This site asks a binder to do two things at once. It has a greasy groove, which rewards a close hydrophobic fit, and around it lie acidic and basic side chains and exposed backbone, which reward well-placed charge and polarity. The target is dihydroorotase from Polaribacter, in a sequence that may be only one domain of the protein. The binder is a nanobody. All structures and binding effects described here were computed, and none was measured.

Target sequence: MKSYLITVLIVLGSLSLNAQETKIEVKKGDIFEIVKPSGNNYKHINFPRKNIILKKGGVLTNQTVNGKEVIVTKVTKKNNGSTKIKVKPTDGTGFYKVIKSVSINFEEAIKSGEIRVKEDS

Starting nanobody: QVQLVESGGGLVQAGGSLRLSCAASGRTFSIRIMGWFRQAPGKEREFVAAIILKINFPYYADSVKGRFTISRDNAKNTVYLQMNSLKPEDTAVYYCAADRDSLPEEFIERPDYWGQGTQVTVSS

Residues are numbered sequentially along each chain, not by an antibody scheme. The target's groove is lined by Phe32, Phe106, Ile110 and Val117. Glu25, Glu119 and Asp120 supply negative charge nearby, and Lys111 and Arg116 positive charge. In the starting model, the binder's Ile55 (CDR2) filled the groove and also paired backbone to backbone with Glu25. Its neighbour Phe57 covered Ile24, Glu107 and Ile110. Binder residues 101 to 104 (CDR3) ran along Val117, Arg116, Gly113 and Lys111. This design was the first incumbent.

## Variant 1: positions 51 and 58

With tyrosine in place of Ile51 and serine in place of Pro58, both in CDR2, the modelled interaction got much weaker, and the incumbent stayed. Ile51 had made no steady contact with the target, while Pro58 had rested against the target's Thr22. The new model gave no trustworthy placement for either residue. Tyrosine is much bulkier than isoleucine and may have disturbed the loop, but the two substitutions were not separated.

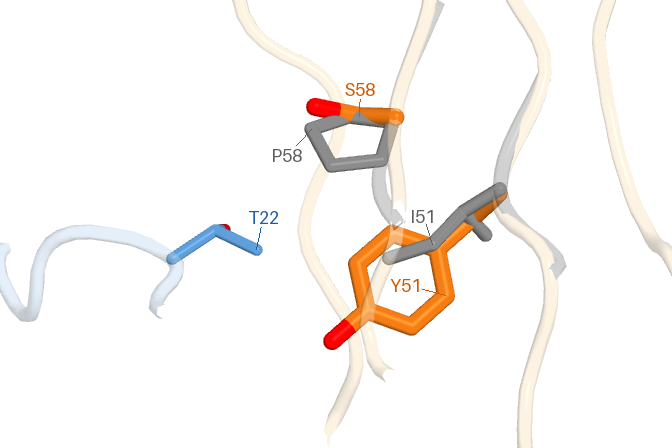
Tyrosine in place of Ile51 and serine in place of Pro58, laid onto the earlier design's pose: old side chains gray, new ones orange, the target's Thr22 blue. Throughout, dashed lines are the polar contacts of just the one model drawn; some don't hold up in repeat predictions, and the text doesn't count them.

## Variant 2: positions 32, 52 and 104

This variant combined methionine in place of Arg32 (CDR1), serine in place of Ile52 (CDR2) and isoleucine in place of Pro104 (CDR3). It was predicted to weaken binding severely and was dropped. Arg32 had lain along the target's Glu119, Ile52 had just grazed Ile110 and Val117, and Pro104 had sat against Lys111. No reliable docked arrangement replaced these contacts. Serine is smaller and more polar than isoleucine, which may suit the greasy Ile110 and Val117 less well.

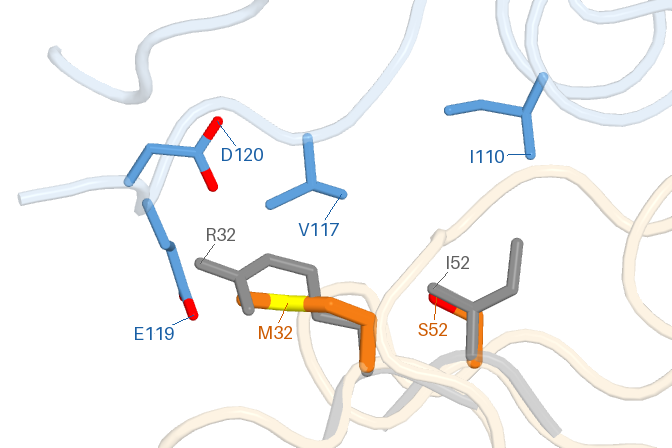
Methionine in place of Arg32 and serine in place of Ile52, laid onto the earlier design's pose, with the target's Ile110, Val117, Glu119 and Asp120.

## Variant 3: positions 57, 102 and 104

Tyrosine in place of Phe57, alanine in place of Ser102 and tyrosine in place of Pro104 came next; the modelled interface deteriorated sharply, so the incumbent was kept. Phe57 had covered the target's Ile24, Glu107 and Ile110, and the Ser102 side chain had hydrogen-bonded to the backbone of Val117. The model could not place the changed residues with confidence. Alanine cannot make that side-chain hydrogen bond, a likely part of the loss, though three changes came together.

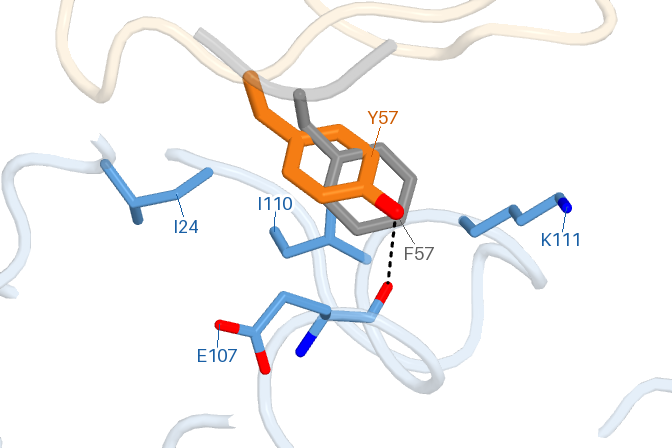
Tyrosine in place of Phe57, with the target's Ile24, Glu107, Ile110 and Lys111.

## Variant 4: positions 101 and 103

Here arginine took the place of Asp101 and valine that of Leu103, both in CDR3. Predicted affinity decreased, and the incumbent remained. Asp101 had formed a salt bridge with the target's Arg116, whereas Arg101 only skimmed Glu119. Leu103 had covered Gly113 and Arg116; Val103 kept just a trace of the Arg116 contact. The whole pose shifted, and Ser102 and Pro104 lost their packing on Val117 and Lys111. Valine is smaller than leucine, which may explain some of the lost coverage.

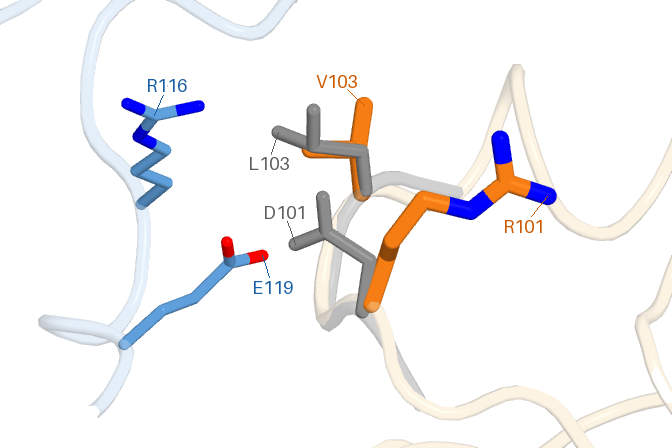
Arginine in place of Asp101 and valine in place of Leu103, with the old binder laid onto the new pose, beside the target's Arg116 and Glu119.

## Variant 5: positions 57, 102 and 104

Glycine in place of Phe57, alanine in place of Ser102 and isoleucine in place of Pro104 made the modelled interaction far weaker. Nothing was carried forward. The incumbent's Phe57 had spanned Ile24, Glu107 and Ile110 on the target, Ser102 had bonded to the Val117 backbone, and Pro104 had touched Lys111. The new model settled on no dependable pose. Glycine has no side chain with which to cover what Phe57 covered, a probable contributor among the three.

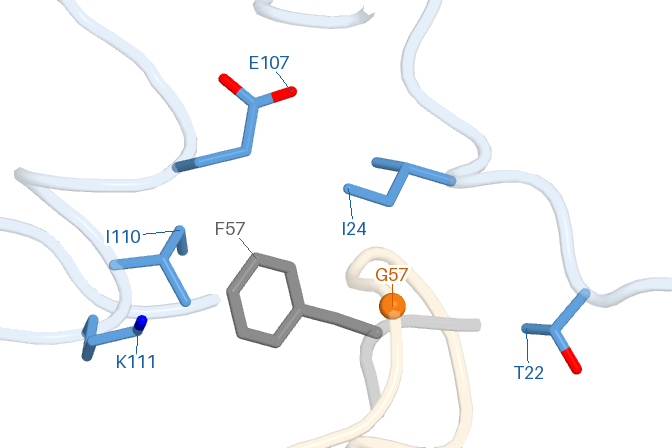
Glycine in place of Phe57, laid onto the earlier design's pose, with the target's Thr22, Ile24, Glu107, Ile110 and Lys111.

## Variant 6: positions 57 and 104

Leucine in place of Phe57 was paired with glutamate in place of Pro104, and the modelled interface deteriorated badly. The incumbent held. Glutamate might have been expected to suit the target's Lys111, which Pro104 had touched, but no convincing placement emerged to show such a contact. Leucine is greasy like phenylalanine but lacks its aromatic ring, which may matter against Ile24, Glu107 and Ile110.

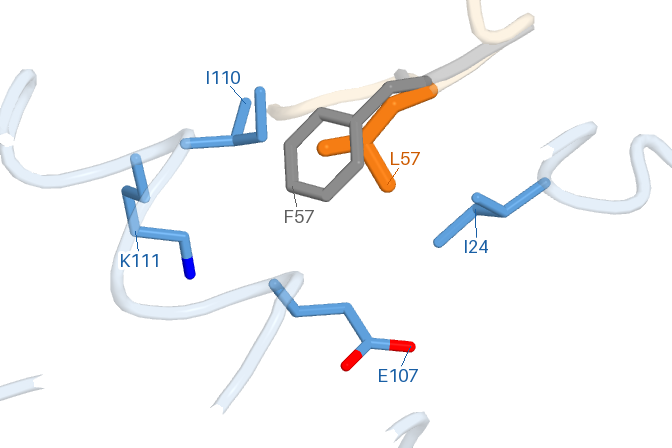
Leucine in place of Phe57, laid onto the earlier design's pose, with the target's Ile24, Glu107, Ile110 and Lys111.

## Variant 7: positions 32, 54 and 57

Glycine in place of Arg32, tryptophan in place of Lys54 and isoleucine in place of Phe57 were predicted to weaken binding by a wide margin, leaving the incumbent unchanged. Arg32 had rested on the target's Glu119, Lys54 on Val117, and Phe57 on Ile24, Glu107 and Ile110. The modelled pose was too uncertain to show what replaced them. Glycine offers no side chain to take over from Arg32, but the loss cannot be divided among the three.

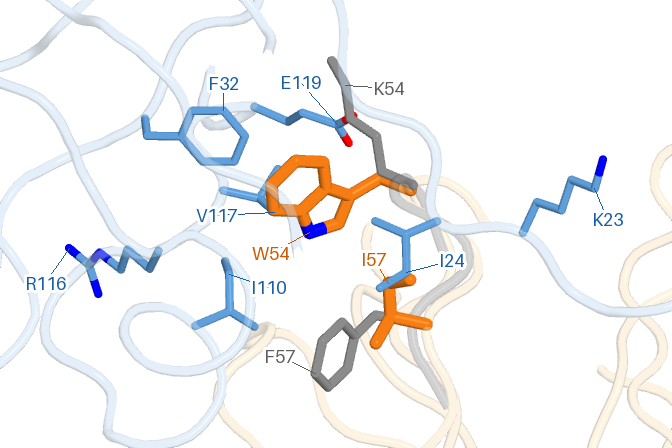
Tryptophan in place of Lys54 and isoleucine in place of Phe57, laid onto the earlier design's pose, with target residues including Ile24, Ile110, Val117 and Glu119.

## Variant 8: positions 32, 56 and 102

The substitutions were tyrosine in place of Arg32, leucine in place of Asn56 and aspartate in place of Ser102. Predicted affinity fell steeply, and the incumbent stood. Asn56, in CDR2, had used its side chain to hydrogen-bond to the backbone of the target's Lys23 while lying against Glu25. Ser102 had made a similar bond to the Val117 backbone. Neither could be traced in a credible new pose. Leucine's side chain cannot hydrogen-bond, so the Lys23 link was probably lost.

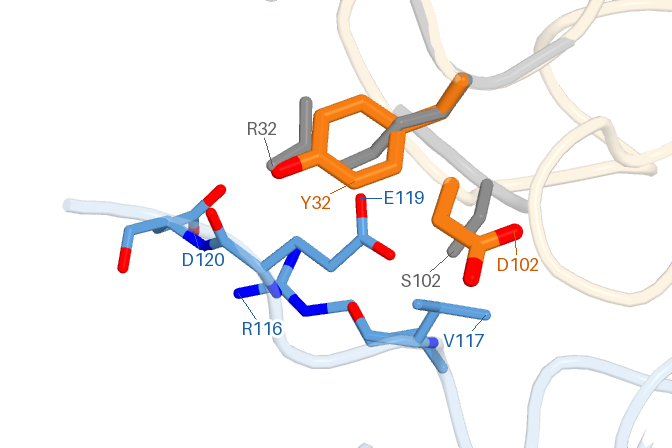
Tyrosine in place of Arg32 and aspartate in place of Ser102, laid onto the earlier design's pose, with the target's Arg116, Val117, Glu119 and Asp120.

## Variant 9: positions 32 and 102

Valine in place of Arg32 and methionine in place of Ser102 weakened the modelled interaction, so neither was kept. Val32 moved onto the target's Val117, giving up Glu119, and Met102 made no steady contact. Ile52 gained packing on Val117 and Leu103 on Val35, but Pro104 left Lys111. Methionine lacks serine's polar hydroxyl, which probably cost the bond to the Val117 backbone; the new greasy contacts did not make up the difference.

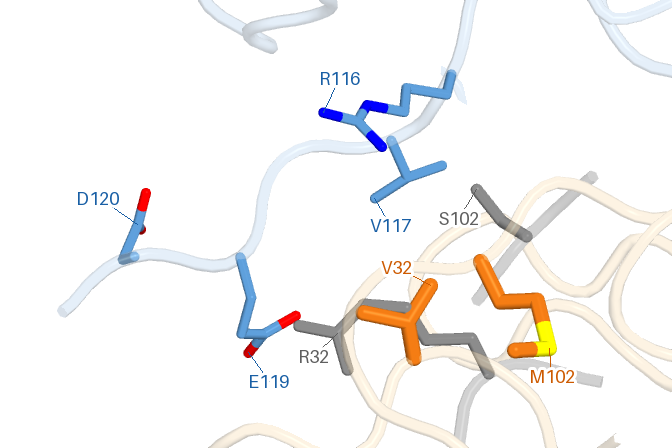
Valine in place of Arg32 and methionine in place of Ser102, with the target's Arg116, Val117, Glu119 and Asp120.

## Variant 10: positions 30 and 101

With arginine in place of Ser30 (CDR1) and serine in place of Asp101, the modelled interaction got stronger, and this variant became the incumbent. The contacts do not readily explain it. Arg30 found no steady partner, and Ser101 gave up the salt bridge with the target's Arg116 for a faint touch on Glu119. As the pose shifted, Arg72 lost its salt bridge with Glu25, Ser102 lost its packing on Val117, and Lys65 came near the like-charged Lys111. Removing a negative charge close to Glu119 may have helped.

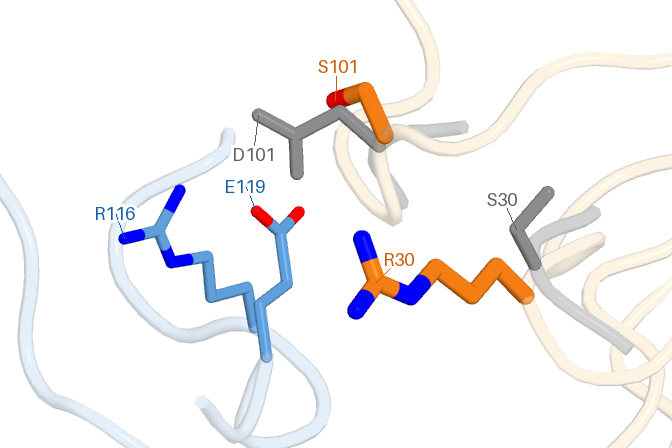
Arginine in place of Ser30 and serine in place of Asp101, with the target's Arg116 and Glu119.

## Variant 11: positions 55, 57 and 103

Built on the new incumbent, this variant had valine in place of Ile55, methionine in place of Phe57 and aspartate in place of Leu103. It was predicted to weaken binding greatly and was set aside. Ile55 had filled the groove formed by the target's Phe32, Phe106, Ile110 and Val117. No firm pose survived. Valine is smaller than isoleucine and may fill that groove less completely, although the other two changes also fell on contact residues.

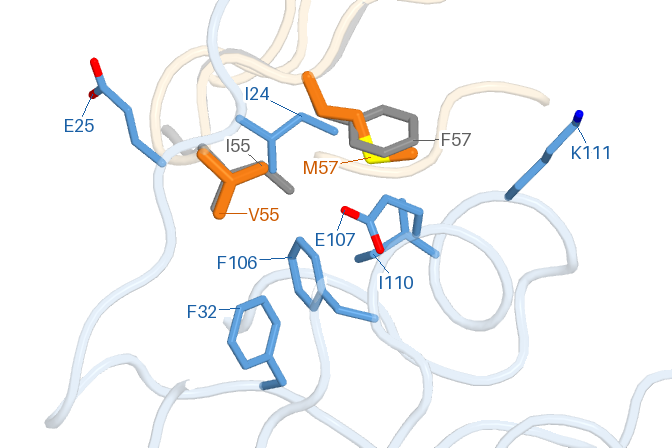
Valine in place of Ile55 and methionine in place of Phe57, with target residues including Glu25, Phe32, Phe106 and Ile110.

## Variant 12: positions 55 and 104

Methionine in place of Ile55 and tryptophan in place of Pro104 led to a large drop in predicted affinity. The incumbent was retained. Ile55 had again been the groove residue, and Pro104 had lain on the target's Lys111; the model offered no secure placement for their replacements. Methionine is longer and unbranched, so it may fit a groove shaped around isoleucine poorly. Tryptophan's part cannot be separated.

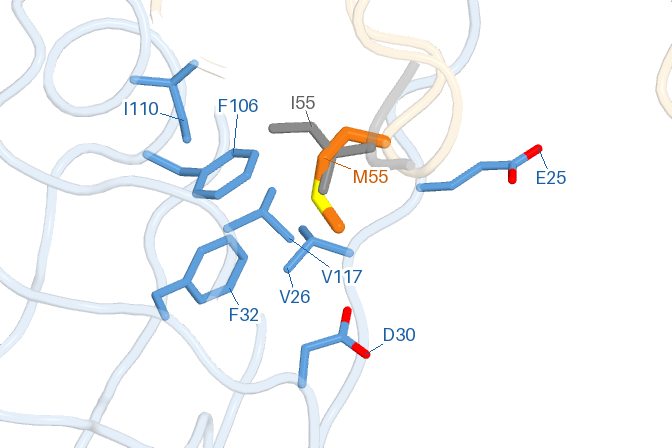
Methionine in place of Ile55, with target residues including Glu25, Phe32, Phe106, Ile110 and Val117.

## Variant 13: positions 102 and 103

Two acidic residues entered CDR3 side by side, glutamate in place of Ser102 and aspartate in place of Leu103, and the modelled interface deteriorated severely. The incumbent stayed. In it, Ser102 hydrogen-bonded through its side chain to the Val117 backbone and also bonded to the target's Glu119, partly through its own backbone. Leu103 covered Gly113 and Arg116. The pose became unreliable, perhaps because a glutamate at 102 would be repelled by Glu119.

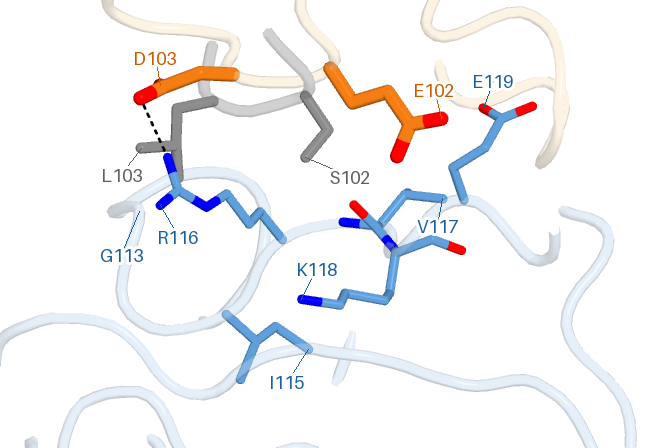
Glutamate in place of Ser102 and aspartate in place of Leu103, with target residues including Gly113, Arg116, Val117 and Glu119.

## Variant 14: positions 54 and 101

Arginine in place of both Lys54 and Ser101 was predicted to strengthen binding, and the variant became the incumbent. Arg54 kept Lys54's packing on the target's Val117, while Arg101 lay against Glu119, which Ser101 had scarcely reached. Ser102 regained Val117, Arg32 lost its packing on Glu119, and the binder's Glu106 came close to that same acidic residue. Arginine preserves the positive charge at 54, which may suit this acidic edge, but the two substitutions were not tested apart.

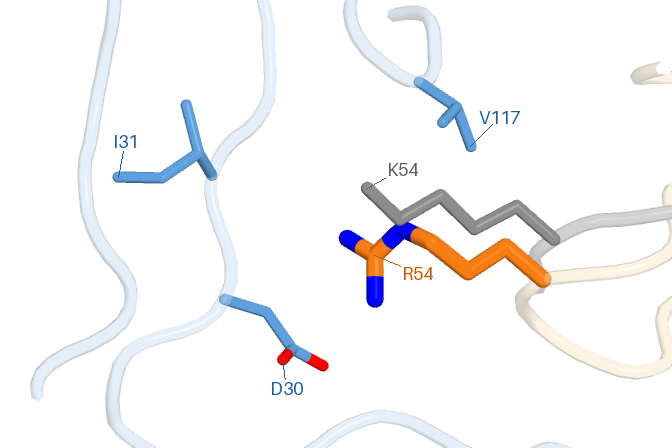
Arginine in place of Lys54, with the target's Asp30, Ile31 and Val117.

## Variant 15: positions 52 and 102

Valine in place of Ile52 and tryptophan in place of Ser102 made the modelled interaction much weaker, and the incumbent was kept. Ile52 had only brushed the target's Ile110 and Val117, whereas Ser102 had held its hydrogen bonds to Val117 and Glu119. The model lost any confident arrangement of the two. Tryptophan is far bulkier than serine and may not fit in so closely engaged a spot.

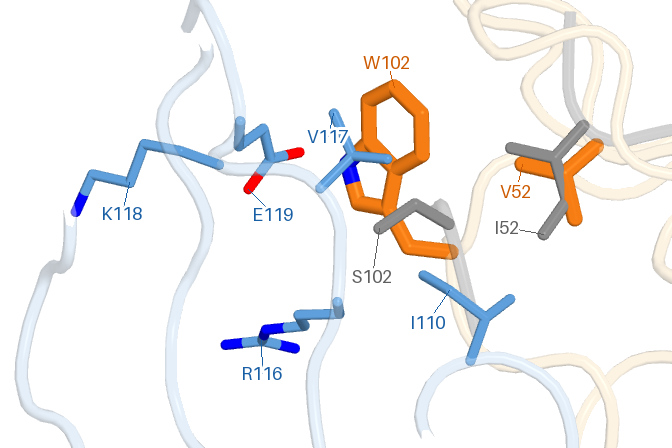
Valine in place of Ile52 and tryptophan in place of Ser102, with target residues including Ile110, Val117 and Glu119.

## Variant 16: positions 32, 101 and 105

Tyrosine in place of Arg32, serine in place of Arg101 and histidine in place of Glu105 improved the modelled interface, and all three were carried forward. Arg32 had formed a salt bridge with the target's Asp120. Tyr32 instead packed on Val117 and Glu119 and hydrogen-bonded to the Asp120 backbone, leaving Arg54 to pair with Asp120's charge. Arg72 recovered its salt bridge with Glu25, and Ser102 packed on Glu119. Ser101 merely grazed Glu119, and position 105 made no steady contact before or after. Tyrosine's mix of aromatic ring and polar hydroxyl may suit this mixed surface.

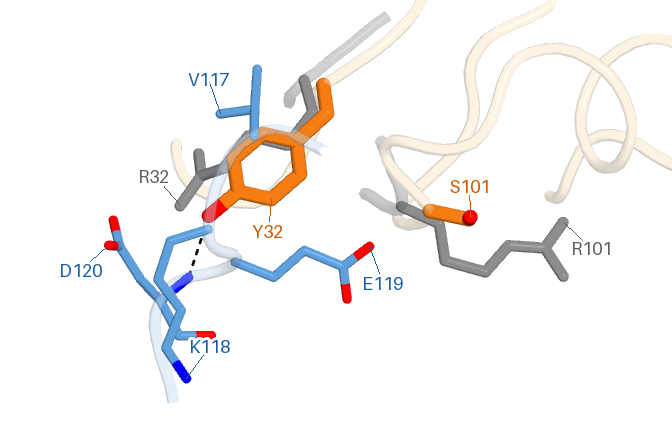
Tyrosine in place of Arg32 and serine in place of Arg101, with the target's Val117, Lys118, Glu119 and Asp120.

## Variant 17: positions 55, 57 and 58

Three neighbours in CDR2 changed together: leucine in place of Ile55, glycine in place of Phe57 and leucine in place of Pro58. Predicted affinity decreased drastically, and the incumbent was untouched. These residues had covered the target's greasy groove, the Ile24, Glu107 and Ile110 surface, and Thr22. No believable pose remained. The missing side chain at 57 is a likely contributor, but its share is unknown.

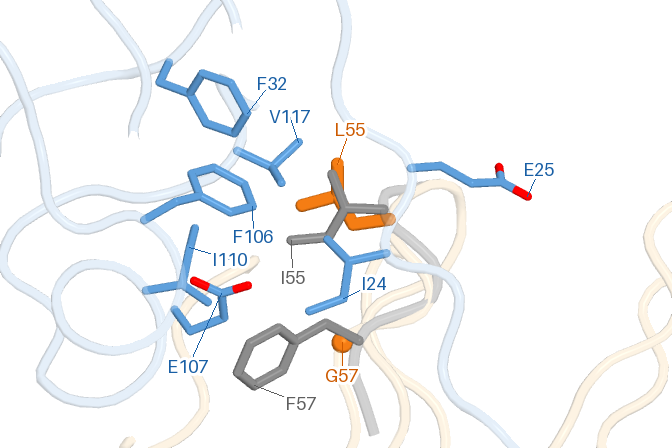
Leucine in place of Ile55 and glycine in place of Phe57, laid onto the earlier design's pose, with target residues including Ile24, Phe32, Phe106 and Ile110.

## Variant 18: positions 32 and 55

Asparagine in place of Tyr32 and leucine in place of Ile55 were predicted to weaken binding, and neither was kept. Leu55 retained every listed contact of Ile55, including the backbone pairing with the target's Glu25. Asn32 only grazed Val117 and Glu119 and lost the bond to the Asp120 backbone, while Arg72 lost its salt bridge with Glu25. Asparagine is smaller than tyrosine and has no ring, so position 32 is the likelier source of the loss, though not a proven one.

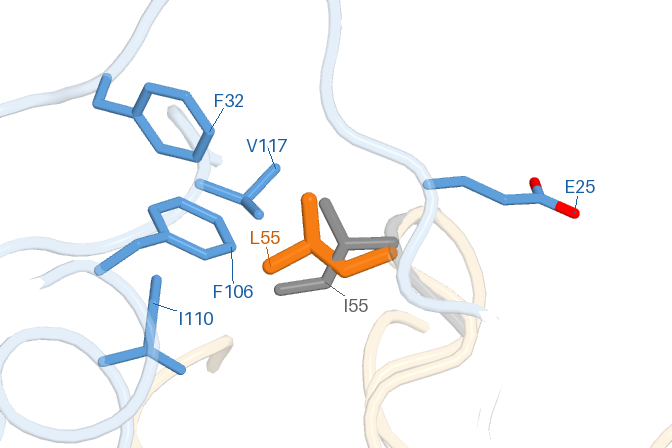
Leucine in place of Ile55, with the target's Glu25, Phe32, Phe106, Ile110 and Val117.

## The design that emerged

The best design was therefore the incumbent from variant 16. It differs from the start by arginine at 30, tyrosine at 32, arginine at 54, serine at 101 and histidine at 105. Its modelled interaction is far stronger than the starting design's, and its predicted pose is confident. In that pose, Arg30 hydrogen-bonds to the backbone of the target's Ser121.

Final nanobody: QVQLVESGGGLVQAGGSLRLSCAASGRTFRIYIMGWFRQAPGKEREFVAAIILRINFPYYADSVKGRFTISRDNAKNTVYLQMNSLKPEDTAVYYCAADRSSLPHEFIERPDYWGQGTQVTVSS

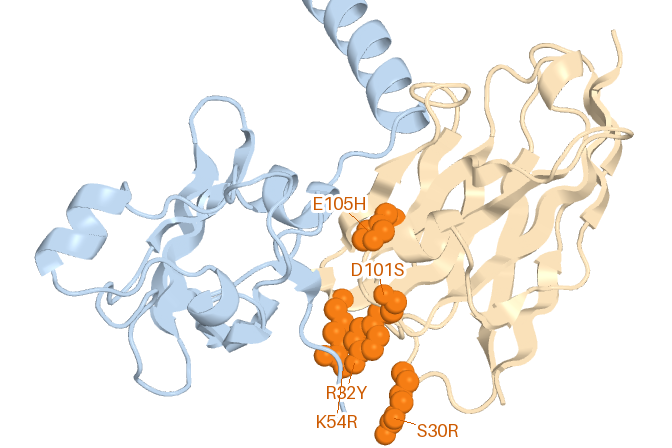
The whole final complex, target pale blue and binder pale orange, with the side chains that differ from the start as orange spheres.

## What this target wants from a binder

The predictions favor keeping the CDR2 core. Position 55 wants isoleucine in the greasy groove: valine, methionine and leucine all appeared in weaker variants, though always with other changes, and leucine could keep the same contacts. Position 57 wants phenylalanine, since tyrosine, glycine, leucine, isoleucine and methionine all accompanied large losses. Asn56 and Pro58 are best left alone, on thinner evidence.

In CDR3, position 102 wants a small side chain that can hydrogen-bond, which serine provides. Alanine, aspartate, methionine, glutamate and tryptophan all came with losses. Leucine at 103 and proline at 104 also look worth keeping, though neither was tested alone.

Around the acidic edge at Glu119 and Asp120, the predictions favor tyrosine at 32 and a positive charge at 54. Tyrosine at 32 also appeared in a failed variant, so it seems to depend on its surroundings. Position 101 is more tolerant: serine appeared in two improvements, and arginine in one improvement and one loss. The starting salt bridge there was evidently dispensable in the models.

What to avoid, on these predictions, is trimming or reshaping the greasy contacts at 55 and 57, and placing bulk or negative charge at 102.